# Side-chain swaps in a minibinder against a methyl-accepting transducer domain

How does a small protein grip a long helical surface where leucines, valines and alanines lie among polar and charged groups? It has to cover the nonpolar patches while giving a hydrogen-bond partner to any polar group it hides from water. That is the problem posed by this site on a methyl-accepting transducer domain-containing protein from Oscillospiraceae.

Target sequence: MKELALKIRLVDEVSSAMNNIGDSGTKVIAGLENGFVNVSSEISHTSKAAAEASASIAKLSGDVTETVTQSRLLANAAENQANKLEHAAEKAREKADSDSQAASEARKFYEGLQKQLLSVDKVTEAMKDEAAQALKLSNDLDKAAQKSELKAQKAEKDAVAARNNASAVEKAALAEEKHAQELVEKVKAEEQAAEVLEKVNQEHAEVTSTVEKNIRTEDKLVDSIDEMKHAEQQVVQVLDA

Starting binder sequence: SDEDKKELIELIKKQIKRDTSISAKLKKLIKKYPTLKNFTKAAKEYIKELKDQIEIYKKVIKNKKKS

The 67-residue binder lays two helices along two helical stretches of the target, Glu52 to Lys84 and Ala162 to Glu190. All structures and binding outcomes here are computed, not measured. Each variant makes one or more swaps in the reference, meaning the best binder so far, and is compared with it. Swaps are discarded unless the variant becomes the new reference.

Variant 1. The swap is Asn63 to Ile in binder helix 2, where the asparagine only grazes target Asn165. The predicted interface is less stable than the reference's. Isoleucine is just as peripheral, although binder Leu29 and Leu50 pick up contacts with target Ser56 and Glu176. A nonpolar side chain may have too little to bury itself against here.

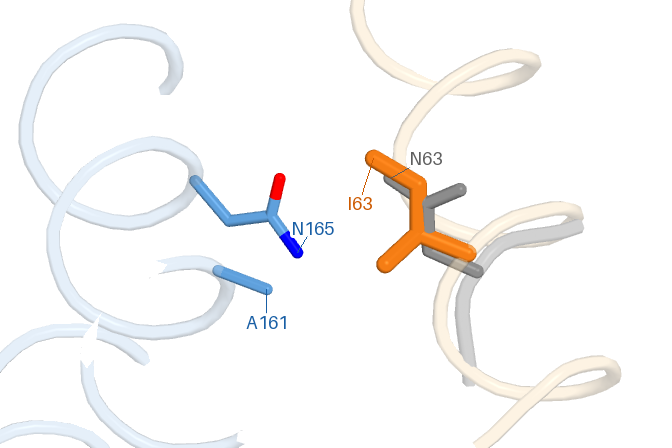
Asn63 to Ile near target Ala161 and Asn165, with the old side chain gray, the new one orange and target residues blue. Dashes in these pictures mark polar contacts in a single prediction; the text follows the consensus of the predictions, so the two can differ.

Variant 2. Ile56 to Thr changes a helix 2 residue that rests on target Ala168. We'd expect stronger binding than the reference's, and this variant becomes the reference. Threonine keeps the contact, while binder Gln15 gains a hydrogen bond to target Ser71 and binder Leu29 and Glu49 add packing. The smaller, more polar side chain plausibly covers the alanine while exposing less greasy surface.

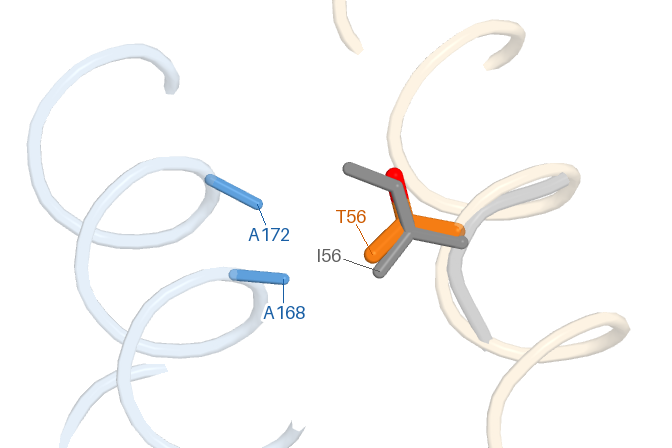
Ile56 to Thr beside target Ala168 and Ala172.

Variant 3. Gln15 to Asp in helix 1 comes with Tyr33 to Val in the loop. The glutamine hydrogen-bonds to target Ser71 and the Thr67 backbone and lies against Gln70 and Leu74; the tyrosine touches target Ala53 and hydrogen-bonds to Ser56. The pair greatly reduces predicted binding. No reliable bound arrangement emerges. Both shorter side chains may fall short of their partners, but their effects cannot be separated.

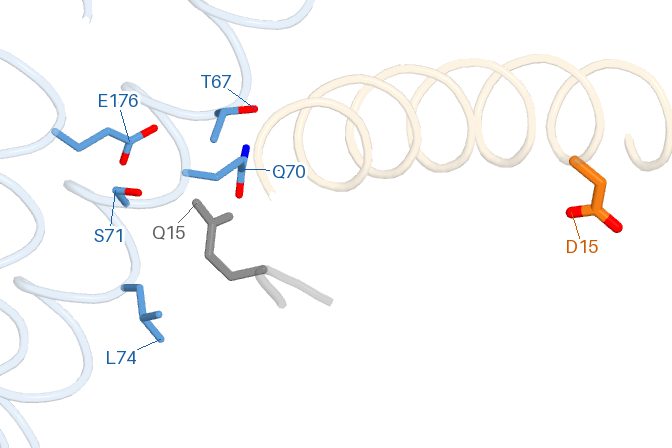
Gln15 to Asp, overlaid on the reference pose, with target Thr67, Gln70, Ser71 and Leu74.

Variant 4. The swaps are Arg18 to Asn in helix 1, Leu36 to Lys in the loop, and Glu45 to Met and Lys64 to Gln in helix 2. On the target, the old residues respectively touch Gln70, touch Glu190, sit near the like-charged Glu182 and hydrogen-bond to Gln81. The computed verdict is strongly detrimental. The binder cannot be placed with confidence, so no contacts point to a culprit.

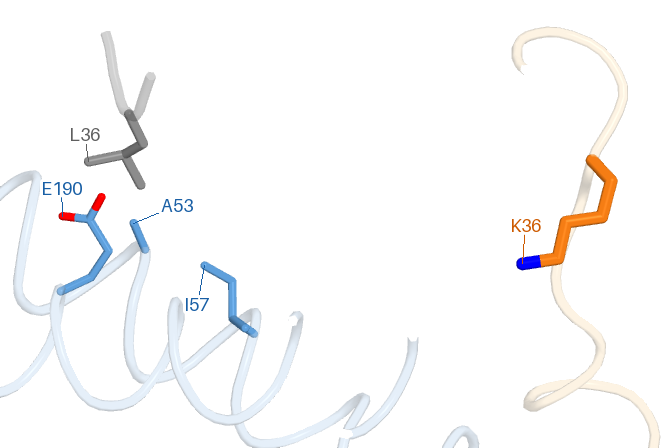
Leu36 to Lys, overlaid on the reference pose, with target Ala53, Ile57 and Glu190.

Variant 5. Leu8 to Met, Tyr33 to Phe, Gln53 to Met and Val60 to Asp span both helices and the loop. Leu8 covers target Ala77 and Ala78, and Val60 meets target Asn165. Tyr33 hydrogen-bonds to target Ser56, and Gln53 to target Glu176 and the Ala172 backbone. The prediction is a large loss. The docking is uncertain; removing hydrogen-bonding groups and putting a charge at a packing position could both contribute.

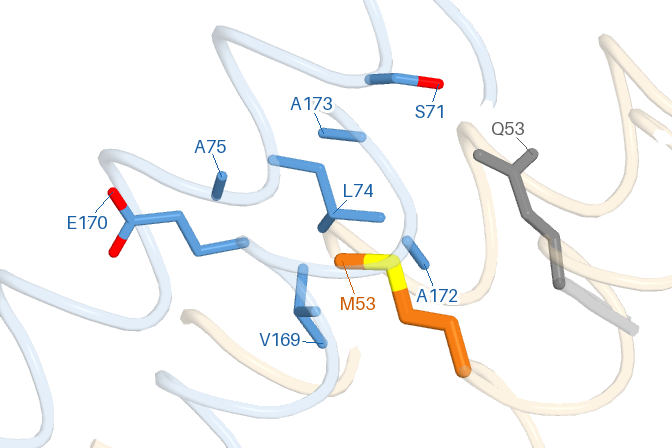
Gln53 to Met, overlaid on the reference pose, with target Ser71, Leu74, Val169 and Ala172.

Variant 6. Gln15 to Ser and Gln53 to Arg replace the two glutamines that hydrogen-bond to the target backbone, at Thr67 and Ala172. The modelled interface is far less stable. No dependable pose is found. Serine may be too short and arginine too bulky for the middle of the site, though neither is tested alone.

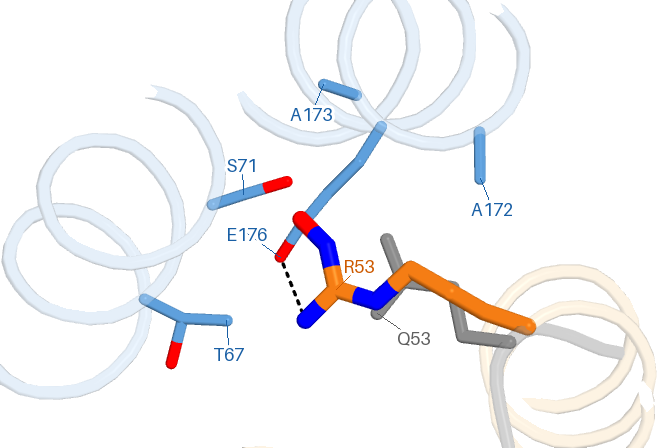
Gln53 to Arg among target Thr67, Ser71, Ala172 and Glu176.

Variant 7. Helix 1 takes Asp4 to Ala and Lys25 to Glu, and helix 2 takes Tyr57 to Ser and Lys64 to Glu. Asp4 and Lys25 form salt bridges with target Lys84 and Asp63, Tyr57 covers target Leu74 and Val169, and Lys64 hydrogen-bonds to target Gln81. We'd expect much weaker binding. Glu64 keeps its hydrogen bond, but both salt bridges vanish and Ser57 finds no lasting partner. Binder Tyr46 and Gln53 each lose a hydrogen bond too, so the damage is probably cumulative.

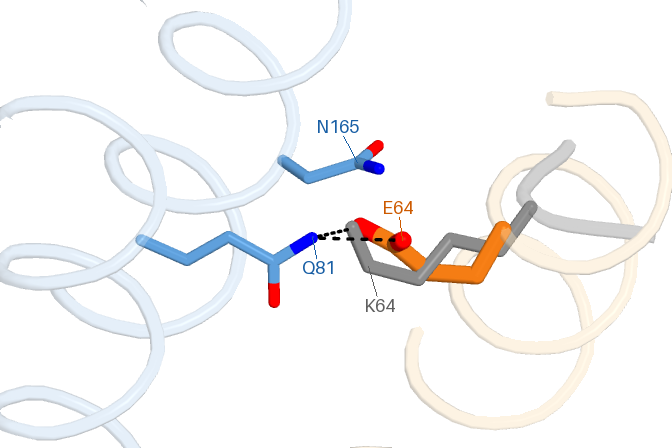
Lys64 to Glu beside target Gln81 and Asn165.

Variant 8. Ala43 to Ser adds a hydroxyl to a helix 2 residue that just brushes target Leu183. Predicted binding falls sharply. The binder has no clear placement, which so faint a contact does not explain. Serine favors helices less than alanine does and might disturb the binder's own fold.

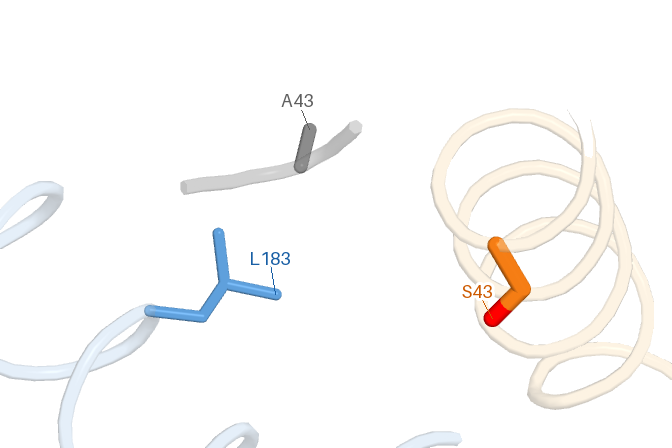
Ala43 to Ser, overlaid on the reference pose, with target Leu183.

Variant 9. Asp4 to Tyr changes the helix 1 residue that pairs with target Lys84. The swap is predicted to be detrimental. Tyrosine leans on target Gln81, and binder Leu26 gains contact with target Leu183, but this packing apparently does not repay the lost salt bridge.

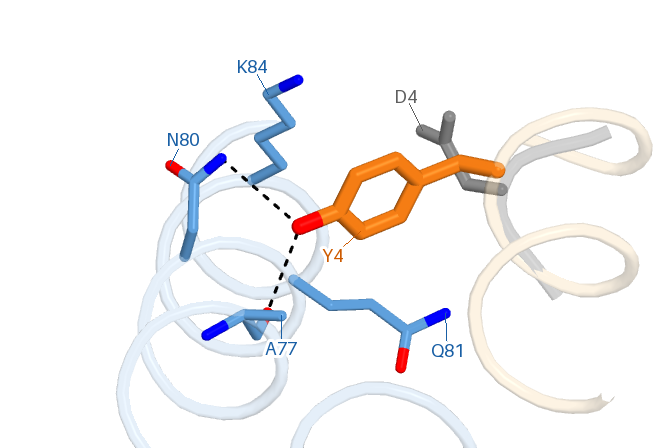
Asp4 to Tyr near target Ala77, Asn80, Gln81 and Lys84.

Variant 10. Ile12 to Leu in helix 1 comes with Glu45 to Asp in helix 2. The isoleucine sits against target Leu74, and the glutamate is close to target Glu182. The computed verdict is a gain, making this the reference. Leu12 still meets Leu74, while Asp45 no longer crowds Glu182 and only skims target His179. Reduced charge repulsion, a better nonpolar fit, or both could be responsible.

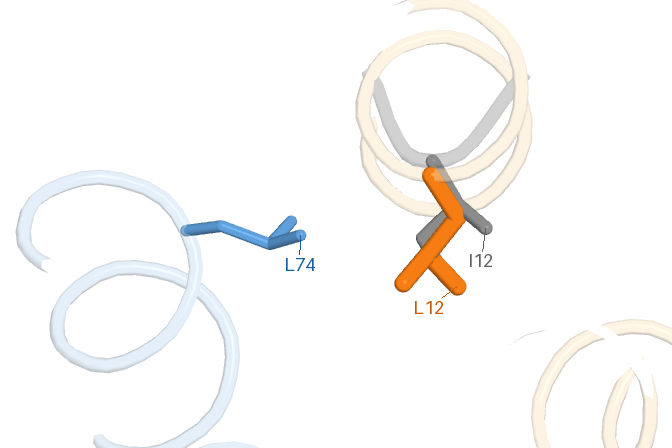
Ile12 to Leu beside target Leu74.

Variant 11. Gln15 to Arg changes the helix 1 residue bonded to target Ser71 and the Thr67 backbone. The interface is predicted to be far less stable. Yet arginine keeps both hydrogen bonds and adds a salt bridge to target Glu176, and binder Arg18 gains hydrogen bonds too. Binder Leu8 and Gln53 lose packing against target Ala77 and Ala172, hinting at a disturbed fit, but the contacts do not account for so large a drop.

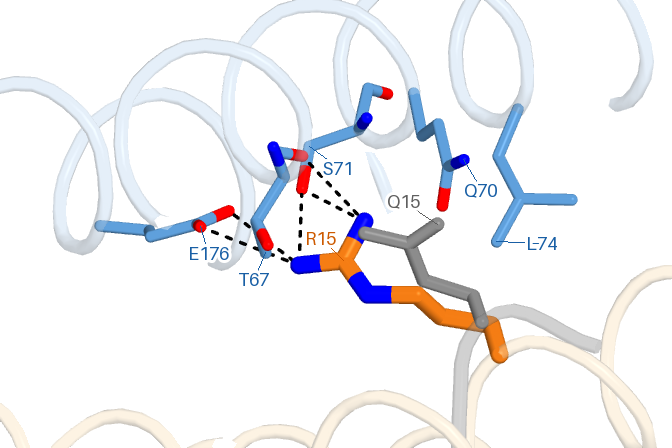
Gln15 to Arg among target Thr67, Ser71, Leu74 and Glu176.

Variant 12. Gln53 to Leu replaces a helix 2 amide that now hydrogen-bonds to target Ser71, Glu176 and the Ala172 backbone. We'd expect binding far weaker than the reference's. No trustworthy complex results. Leucine's side chain cannot form these bonds and would probably leave polar target groups covered but unpaired.

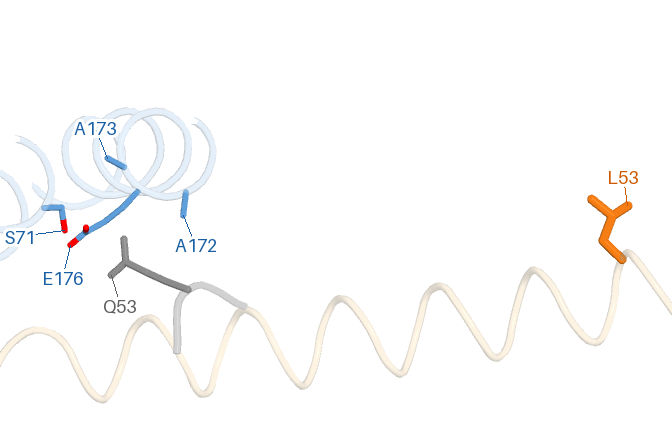
Gln53 to Leu, overlaid on the reference pose, with target Ser71, Ala172 and Glu176.

Variant 13. Gln15 to Asp is paired with Tyr46 to His in helix 2. The glutamine bonds to target Thr67 and Ser71; the tyrosine spans target Val64, His179, Ala180 and Leu183 and hydrogen-bonds to Glu176. Together the swaps greatly reduce modelled binding. The bound geometry is unresolved. Histidine probably fills less of the tyrosine's space, and aspartate may be repelled by target Glu176.

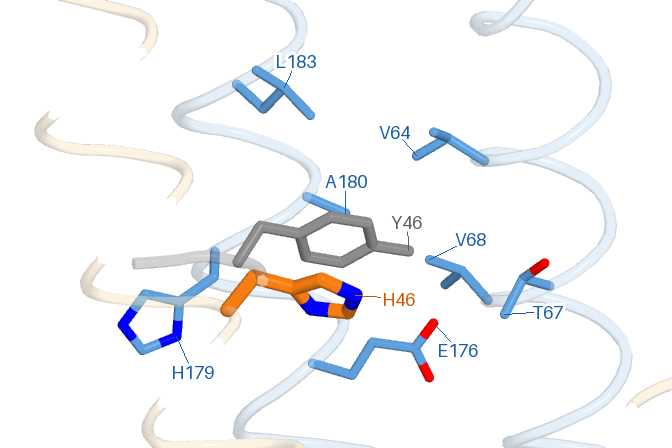
Tyr46 to His, overlaid on the reference pose, with target Val64, Glu176, His179 and Leu183.

Variant 14. Helix 2 takes Asn38 to Asp, Glu49 to Gln, Gln53 to Asn and Asn63 to Arg. Asn38 grazes target Lys186 and Glu190, Glu49 rests on target Ala175 and His179, Gln53 bonds to target Ser71, Ala172 and Glu176, and Asn63 skims target Asn165. The predicted effect is beneficial, and this becomes the reference. Asp38 settles against Lys186, Gln49 adds contact with Glu176, and Arg63 hydrogen-bonds to Asn165. Asn53 gives up Ser71 but keeps the other two bonds. Better charge matching and the new hydrogen bond may help, though no single swap can be credited.

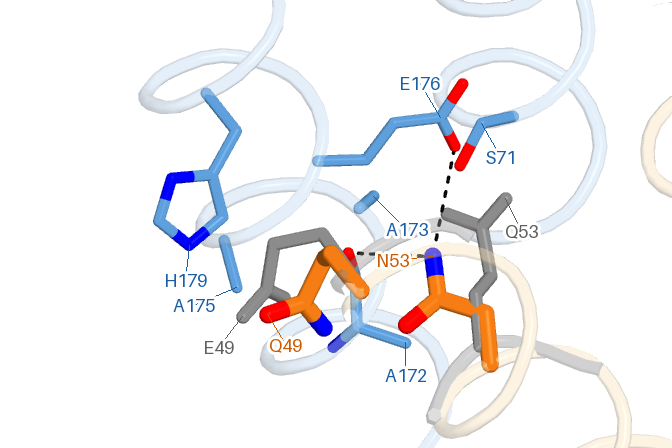
Gln53 to Asn and Glu49 to Gln, with target Ser71, Ala172, Ala175, Glu176 and His179.

Variant 15. Leu12 to Asn in helix 1 joins Phe39 to Ala, Asp45 to Glu and Gln49 to Leu in helix 2. Leu12 covers target Leu74, and Phe39 spans target Ile57, Leu183 and Val187. Asp45 brushes target His179, and Gln49 lies along target Ala175, Glu176 and His179. The computed verdict is a large loss. The binder finds no convincing position, plausibly because two nonpolar anchors are removed together, although the other swaps may contribute.

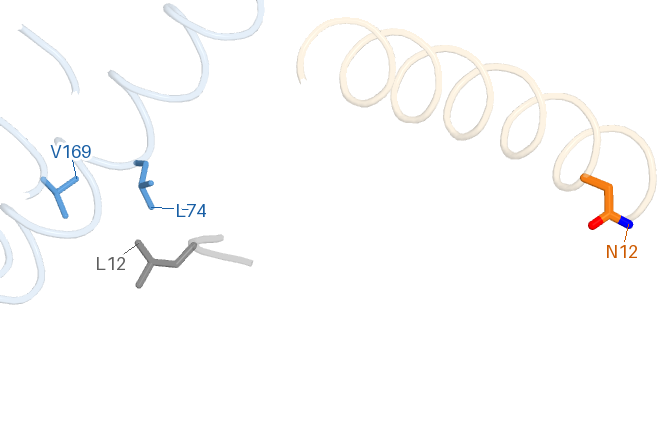
Leu12 to Asn, overlaid on the reference pose, with target Leu74 and Val169.

The best design is variant 14, which carries Ile12 to Leu, Asn38 to Asp, Glu45 to Asp, Glu49 to Gln, Gln53 to Asn, Ile56 to Thr and Asn63 to Arg. It is predicted to bind far better than the starting binder, with a confidently modelled interface.

Final binder sequence: SDEDKKELIELLKKQIKRDTSISAKLKKLIKKYPTLKDFTKAAKDYIKQLKDNIETYKKVIKRKKKS

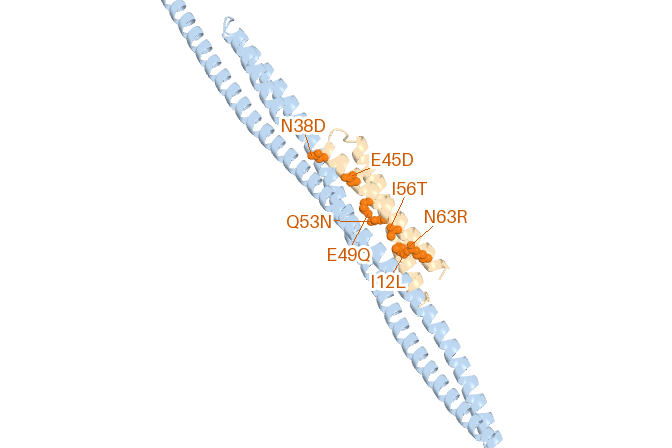
The whole final complex, with the target pale blue, the binder pale orange and side chains that differ from the start as orange spheres.

For this target, the predictions favor neutral amides at the center of the interface: binder Gln15 bonded to the target's Thr67 backbone, and Asn or Gln at binder position 53 bonded to target Glu176 and the Ala172 backbone. Around them, the best design keeps nonpolar and aromatic cover, with Leu8 on target Ala77 and Ala78, Leu12 and Tyr57 on target Leu74, and Phe39 and Tyr46 around target Leu183. Evidence for these comes only from combined swaps. Binder Ile22, Leu26 and Leu29 surround target Leu60 but are untested.

Farther out, the predictions favor threonine at binder position 56 and keeping the salt bridges from Asp4 and Lys25 to target Lys84 and Asp63. Binder Asp38, Asp45, Gln49 and Arg63 belong to favorable combinations that appear to suit nearby charges and polar groups. The predictions argue against charged residues at binder position 15, leucine at 53, serine at 43, isoleucine at 63, tyrosine at 4 and shrinking the aromatic anchors. As Arg15 shows, an extra salt bridge does not by itself ensure better predicted binding.